# A nanobody against a YubB ferredoxin-like protein

The target was the YubB ferredoxin-like domain-containing protein from the Terrabacteria group, possibly a single domain of it.

Target sequence: MGYYVRIEETASNFKIKKENFERGYEIVCDLNRHDYLKHGGKFGGDPTPKPADSKSCAGNPDVWFSWMPWNYDELCGNLVEVLEMVGFGVEFDDAGNISGLSYDDKTGCEETFLNALKPVIEEGSYLTWAGEEGGEWGMVF

Starting nanobody, numbered sequentially rather than by an antibody scheme: EVQLVESGGGVVQPGGSLRLSCVASRISIRFRNLAWYRQTPGNQRDWLATIDMFGFTDYADSVKGRFTVSRDNAKNTVYLQMNSLRPEDTALYYCRDLRSGYWGQGTLVTVSS

A model of the two together, with the target as the first chain:
């Protein structure tokens, strides 16, 4: 059983502009090259070979970001789908920008993905988090 | 906060049909595996059906051929179509997000003549 965390949405302010969605998607797909950031994986047994027809940037199917398929960069087609696969609910404003995120789930790779996305998150955005034991903390962008 | 809300329960005669809905809020079900369970008083919740993120389904033997699970990701909703209902199907029906482990509140199905 994993540790639960959630976003305090009324104590958060977050934005990614629509014109930056493609850049954000490229960032999170390229993130899949970096095995040293991954904490999920298979122990024991023979190494799984990467399928010859895979388009994924990942070189090792046996190591993954927590809760993510090893090849999420070929399963998802855009930034929003990657965020949803990480565990976020995504809110939009009338202009089509991402204007909020929700999360209420076991902790995993959420901070790794959000840190990678800093270049496309509007400066001054922040997310307030709460843990299941009552702790609170913030991320500032 | 994340919620799963079941609806569509009611009273039906044996041989009848019902369609249950489970609407998720504040998460997208697109990349989640969802399951239906039921519970009678004094008993554990029994697994009935699972639908994975790719749409593949699996069923308990007791409902296979009578119940169909489906999903509509655009409506953030999972369905349980229940056909050929029997008195032993009388129960409180729950949906569950298998990643988070969260349950809905349940919707009551009563099958009686």
């Amino acid at each position: 059983m994993g540790y639960y965390v959630r976003i305090e949405e009324t104590a958060s302010n977050f934005k990614i502009k629509k014109e930056n969605f493609e850049r954000g998607y490229e960032i999170v797909c390229d993130l899949n090259r970096h095995d040293y950031l991954k904490h999920g994986g298979k122990f024991g047994g023979d190494p799984t070979p990467k399928p010859a027809d895979s388009k994924s940037c990942a070189g090792n199917p046996d190591v993954w970001f927590s809760w993510m398929p090893w090849n999420y960069d070929e399963l998802c087609g855009n930034l929003v789908e990657v965020l949803e696969m990480v565990g976020f609910g995504v809110e939009f404003d009338d202009a089509g920008n991402i204007s909020g995120l929700s999360y209420d789930d076991k902790t995993g790779c959420e901070e790794t993905f959000l840190n990678a996305l800093k270049p496309v998150i509007e400066e001054g955005s922040y997310l307030t988090w709460a843990g299941e034991e009552g702790g609170e903390w913030g991320m500032v962008f | 906060e994340v919620q799963l809300v079941e609806s569509g329960g009611g009273v039906v005669q044996p041989g009848g049909s019902l369609r249950l809905s489970c609407v998720a809020s504040r998460i997208s079900i697109r990349f989640r595996n969802l399951a239906w369970y039921r519970q009678t008083p004094g008993n554990q919740r029994d697994w009935l059906a699972t639908i994975d993120m790719f749409g593949f389904t699996d069923y308990a033997d007791s409902v296979k051929g009578r119940f169909t699970v489906s999903r509509d990701n655009a409506k953030n909703t999972v369905y349980l179509q229940m056909n050929s209902l029997r008195p032993e199907d009388t129960a409180l029906y729950y949906c569950r997000d298998l990643r988070s482990g969260y349950w809905g509140q349940g919707t009551l199905v009563t099958v009686s003549s």

All structures and binding effects described here were predicted by computation, not measured.

## CDR1 and the end of CDR3

The first variant carried R26H and Y102F. In CDR1, R26 formed a salt bridge with target E9 and a backbone hydrogen bond to target S102. In CDR3, Y102 rested against target Y4 and D104 and hydrogen-bonded to D104. Together, the mutations lowered predicted affinity. H26 only grazed target G89 and S102, and F102 kept Y4 but lost D104. Removing either the positive charge or the hydroxyl could have been responsible, and the starting design remained the running best.

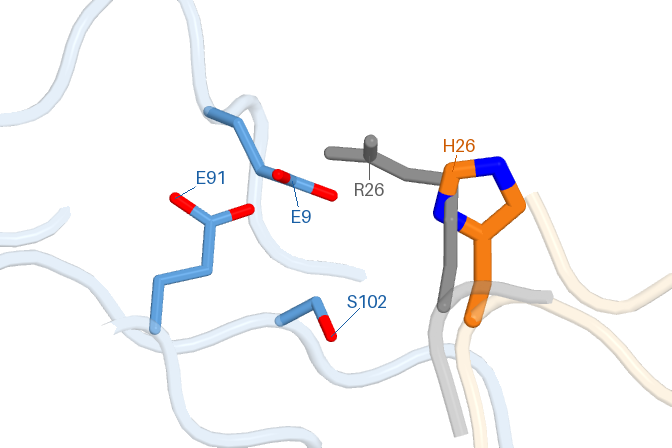
R26H near target E9, E91 and S102, with the old side chain in gray, the new one in orange and target residues in blue. Dashes in these pictures mark polar contacts in a single prediction; the text counts only contacts that most of the models share.

S28N and F31W were both made in CDR1. S28 lay against target E84, and F31 against a largely helical patch of target C76, E81, E84 and M85. Taken as a pair, the mutations appeared to favor binding in the model. N28 and W31 kept those contacts and each added a hydrogen bond to E84, although binder R26 lost its backbone bond to target S102. The amide and the indole NH can both donate to a carboxylate, which probably explained the gain, though their shares were not separated. This variant became the running best.

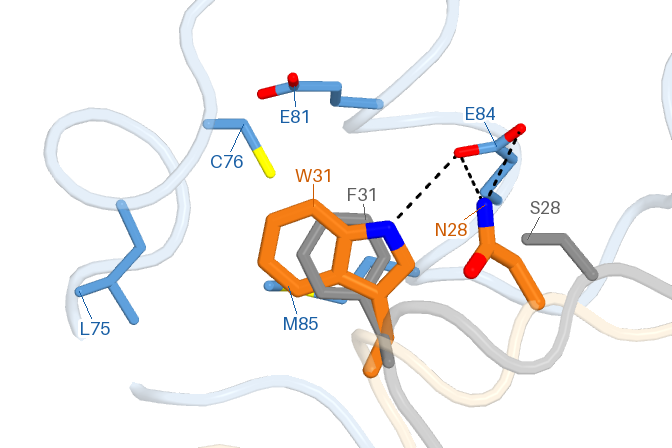
F31W and S28N with target L75, C76, E81, E84 and M85.

## CDR3 beside the target's strands

Y102W replaced the tyrosine that touched target Y4 and D104 and hydrogen-bonded to the latter. Given this mutation, the variant was expected to fall short of the running best in binding the target. W102 merely brushed D104 and no longer lay against Y4. The larger ring apparently could not place its donor where the hydroxyl had been, and the tyrosine was kept.

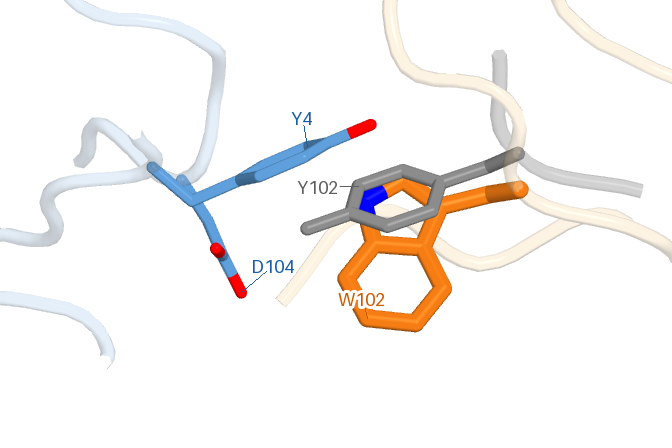
Y102W with target Y4 and D104.

L34I was combined with S100N. L34, in CDR1, had no persistent contact with the target, while S100, in CDR3, made a backbone hydrogen bond to target Y4. The pair was predicted to be affinity-enhancing. I34 also stayed clear of the target, whereas N100 kept the Y4 bond and added hydrogen bonds to the backbone of target D104 and to target D105. An amide reaches farther than a serine hydroxyl and offers more bonding options, making N100 the likelier contributor, although an internal effect of I34 could not be excluded. Both mutations were carried forward.

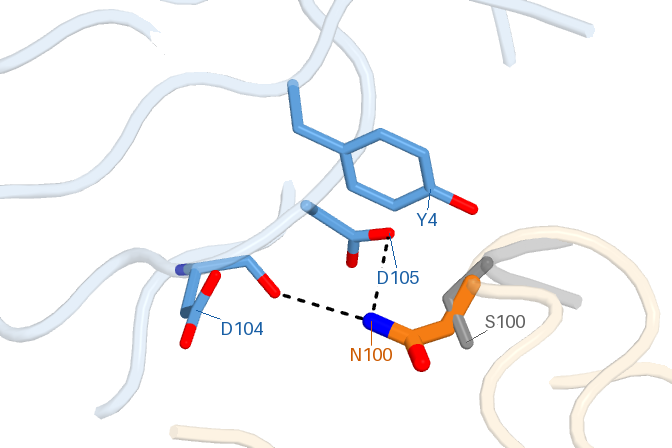
S100N with target Y4, D104 and D105.

G101H and Y102N altered adjacent CDR3 positions. G101 had only slight contact with target Y4, while Y102 lay against Y4 and hydrogen-bonded to target D104. Predicted binding by this variant trailed that of the running best. H101 settled against Y4, but N102 scarcely reached D104, and binder N100 lost its backbone bond to Y4. Elsewhere, binder R32 gained a hydrogen bond to the backbone of target G87, and binder R99 bonded differently to target K106. Asparagine may have been too short, or replacing the flexible glycine may have shifted the loop. Neither mutation was kept.

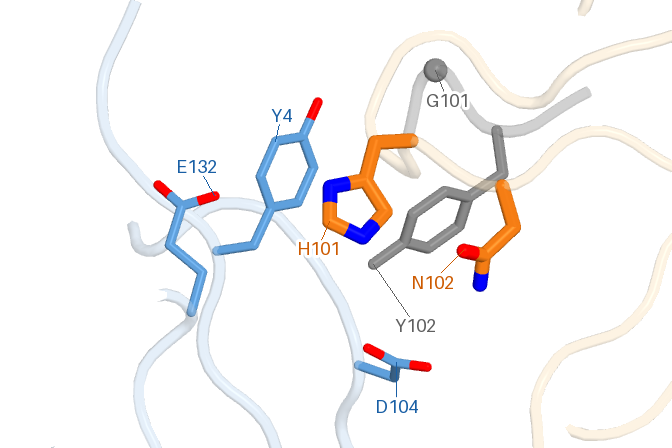
Y102N and G101H with target Y4, D104 and E132.

## The target's acidic helix and D105

R30Y and N100R were introduced together. R30, in CDR1, formed a salt bridge with target E81, and N100 hydrogen-bonded to target Y4, D104 and D105. The computed outcome for binding was a steep decline. The variant could not be placed reliably on the target, so its contacts were unknown. Tyrosine lacks the charge to pair with E81, and arginine may have been too long to mimic the asparagine, but this variant could not distinguish the two effects.

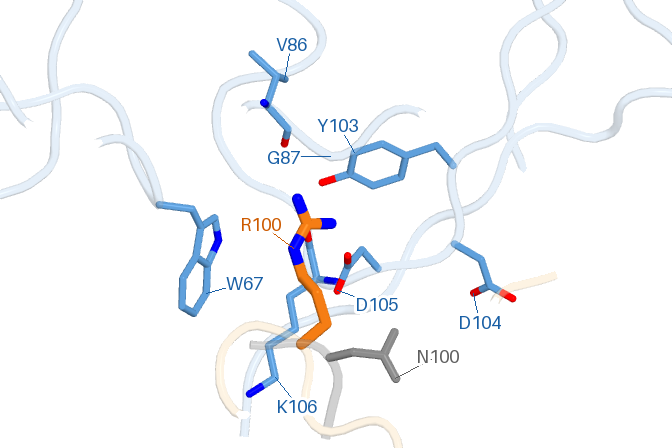
N100R, overlaid on the earlier design's pose, with target W67, V86, G87, Y103, D104, D105 and K106.

R32N and R99V replaced arginines in CDR1 and CDR3 that each formed a salt bridge with target D105. R99 also lay against target W67 and D105, hydrogen-bonded to Y103 and the backbones of M85 and V86, and bonded through its own backbone to K106. The mutations sharply lowered predicted affinity. No dependable binding arrangement emerged. D105 probably suffered from losing both charged partners, and valine has neither the reach nor the donors of arginine.

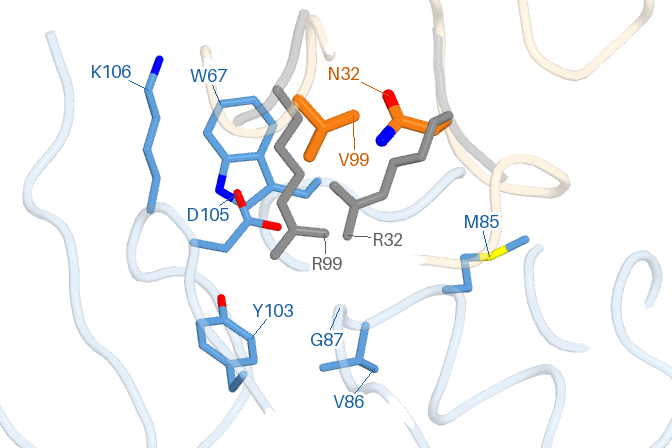
R99V and R32N, overlaid on the earlier design's pose, with target W67, M85, V86, G87, Y103, D105 and K106.

R32W and R99S changed the same arginines, which shared target D105, with R99 also reaching target W67, M85, V86, Y103 and K106. Taken together, they appeared to disfavor modelled binding strongly. The position of the nanobody was again uncertain. Tryptophan and serine can donate hydrogen bonds, but neither is charged, and serine was presumably too short to reach the backbone of the target's helix.

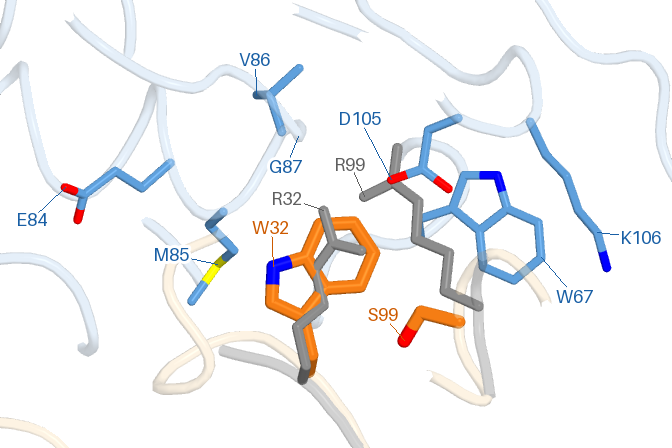
R99S and R32W, overlaid on the earlier design's pose, with target W67, E84, M85, V86, G87, D105 and K106.

R32N was then paired with N100I. R32 supplied a salt bridge to target D105, and N100 supplied hydrogen bonds to target Y4, D104 and D105. Given these mutations, the variant was expected to fall far short of the running best in binding. Its complex was too uncertain for contacts to be assigned, even with binder R99 intact. The likely costs were the lost charge and a nonpolar side chain facing an aspartate.

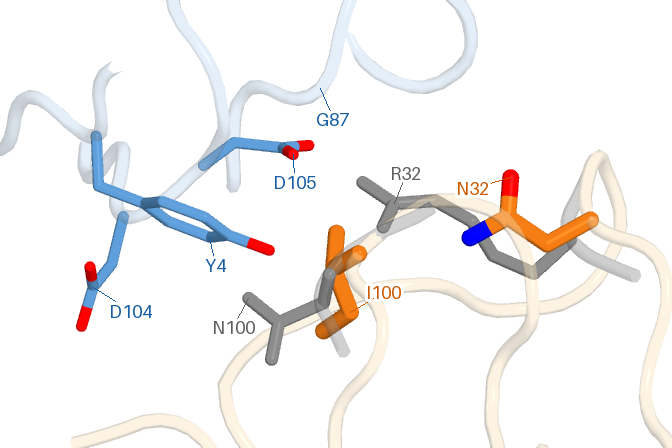
N100I and R32N with target Y4, G87, D104 and D105.

R30Y was tested alone, replacing the arginine that paired with target E81. It was predicted to be strongly affinity-reducing. Y30 made no lasting contact with the target, suggesting that this acidic helix needed a positive partner that a phenol could not replace. R30Y could therefore have been enough to explain the earlier decline alongside N100R.

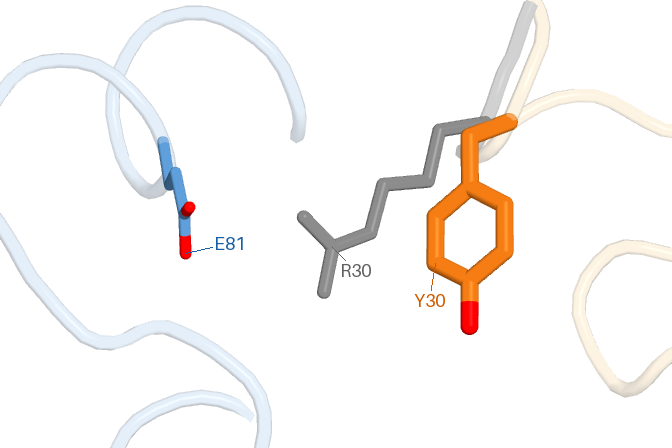
R30Y with target E81.

W31Y was combined with R99I. W31 covered target C76, E81, E84 and M85 and hydrogen-bonded to E84, while R99 linked target D105 to the region around W67, M85 and V86. Predicted binding by this variant trailed that of the running best by a wide margin. The model gave no trustworthy placement. Isoleucine cannot make the polar side-chain contacts of R99, a plausible cause, though the smaller ring at position 31 may also have contributed. The running best was unchanged after all of these variants.

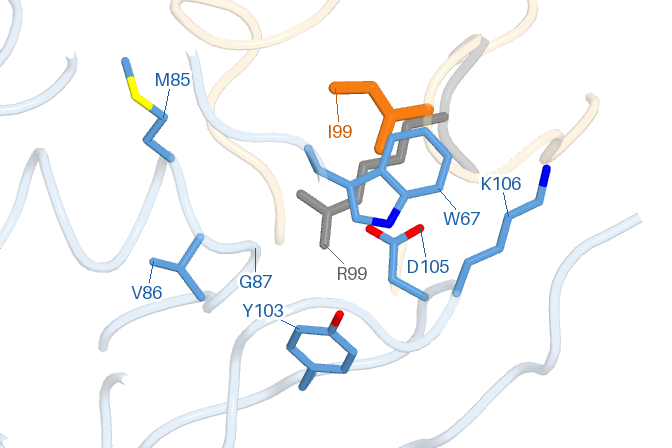
R99I, overlaid on the earlier design's pose, with target W67, M85, V86, G87, Y103, D105 and K106.

## Around target Y4 and D104

Y102R replaced the tyrosine that lay against target Y4 and hydrogen-bonded to target D104. The computed outcome for binding was an improvement. R102 preserved the Y4 contact and formed a salt bridge with D104. Its long, charged side chain apparently served both the ring and the carboxylate, whereas phenylalanine, tryptophan and asparagine had each lost the polar bond to D104. This variant became the running best.

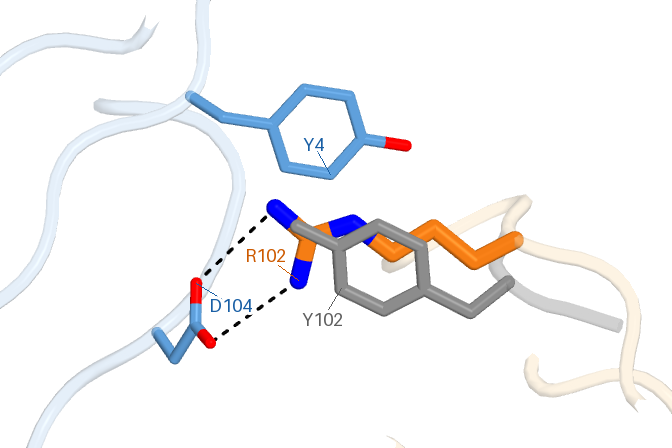
Y102R with target Y4 and D104.

N100G removed a side chain that lay against target D105, from a residue that hydrogen-bonded to D105, the D104 backbone and Y4. On its own, it greatly lowered predicted affinity. G100 retained only the backbone bond to Y4, and binder W31 lost its hydrogen bond to target E84. This pointed to the asparagine side chain as an anchor, although the added flexibility of glycine may also have loosened CDR3. N100 was retained.

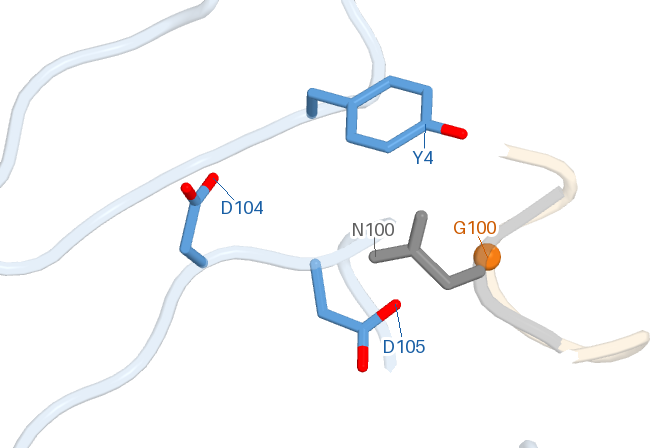
N100G with target Y4, D104 and D105.

R32L and N100D changed two partners of target D105: R32 formed a salt bridge with it, and N100 hydrogen-bonded to it as well as to target Y4 and D104. Taken together, the mutations appeared highly unfavorable to predicted binding, and were discarded. No reliable complex was obtained. They removed a positive charge and added a negative one beside the target's aspartates, so repulsion was a reasonable explanation.

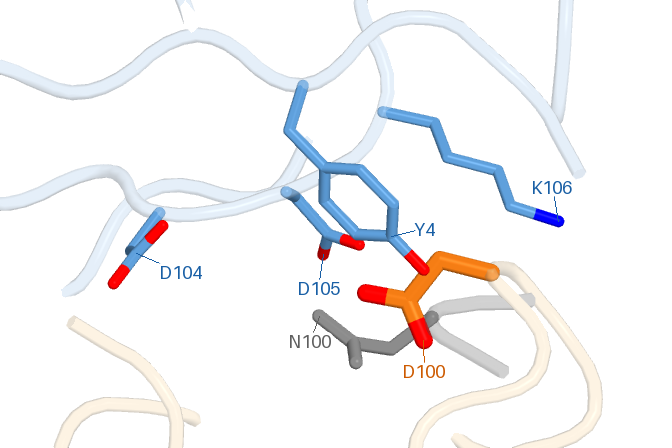
N100D, overlaid on the earlier design's pose, with target Y4, D104, D105 and K106.

R26K was made together with R102P. R26 formed a salt bridge with target E9, while R102 lay against target Y4 and paired with D104. Given these mutations, the variant was expected to bind far less well than the running best. K26 only skimmed target E9, G89 and S102, and P102 hardly met Y4. Binder F54 gained contact with target P69, but hydrogen bonds were lost from binder W31, R99 and N100 to target E84, M85 and Y4, respectively. Lysine kept the charge without keeping the salt bridge, and proline may have distorted CDR3. Both arginines were retained.

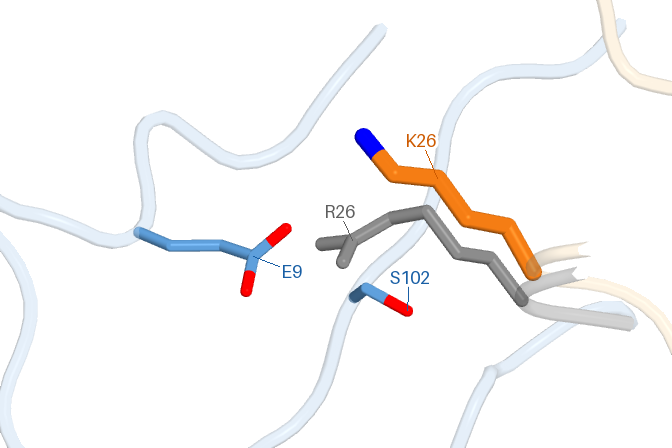
R26K with target E9 and S102.

M53V was paired with N100R. M53, in CDR2, rested on target P69, and N100 engaged target Y4, the D104 backbone and D105. The pair was predicted to be strongly affinity-reducing. The shorter V53 lost contact with the target. R100 kept the bonds to Y4 and the D104 backbone and added a salt bridge with D104, but no longer engaged D105, and binder R99 lost its bond to the backbone of target M85. The new charge pair apparently did not offset these losses, though neither mutation was isolated.

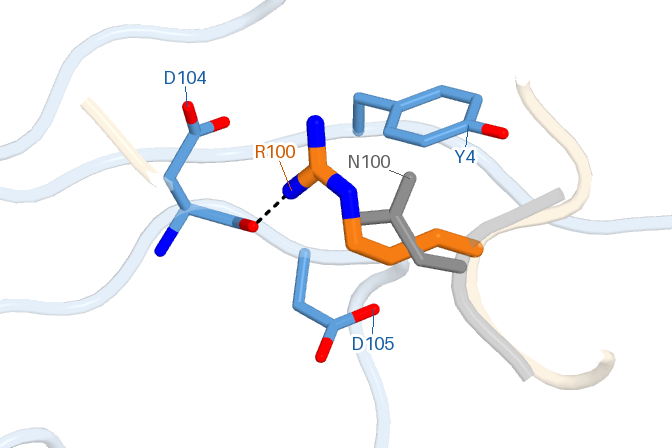
N100R with target Y4, D104 and D105.

## The interface as a whole

The best design overall carried S28N, F31W, L34I, S100N and Y102R. It was predicted to bind far better than the starting nanobody, and its interface was modelled with confidence.

Final sequence: EVQLVESGGGVVQPGGSLRLSCVASRINIRWRNIAWYRQTPGNQRDWLATIDMFGFTDYADSVKGRFTVSRDNAKNTVYLQMNSLRPEDTALYYCRDLRNGRWGQGTLVTVSS

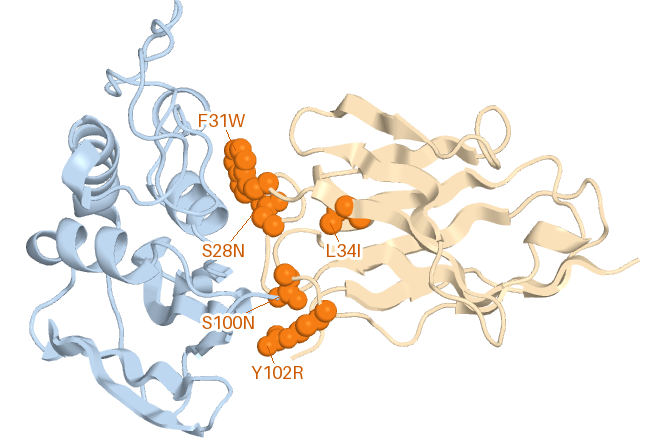
The final complex, with the target in pale blue, the binder in pale orange and side chains that differ from the start as orange spheres.

The predictions favored a binder that met this acidic surface with well-placed arginines: R26 at target E9, R30 at E81, R32 and R99 at D105, and R102 at D104. Single mutations supported positions 30 and 102 directly. The other arginines were replaced only in pairs of mutations, always unfavorably, with R99 having the most extensive contacts to lose.

Between the charges, the predictions favored neutral hydrogen-bond donors: binder N100 for target D105 and the D104 backbone, and binder N28 and W31 for target E84, with the tryptophan also covering the patch around C76 and M85. In CDR2, M53 and F54 provided nonpolar contact with target P69 and L75. The modelled results argued against neutralizing the arginines, adding negative charge near D105, removing the amide at position 100, or giving position 102 a side chain unable to engage both Y4 and D104.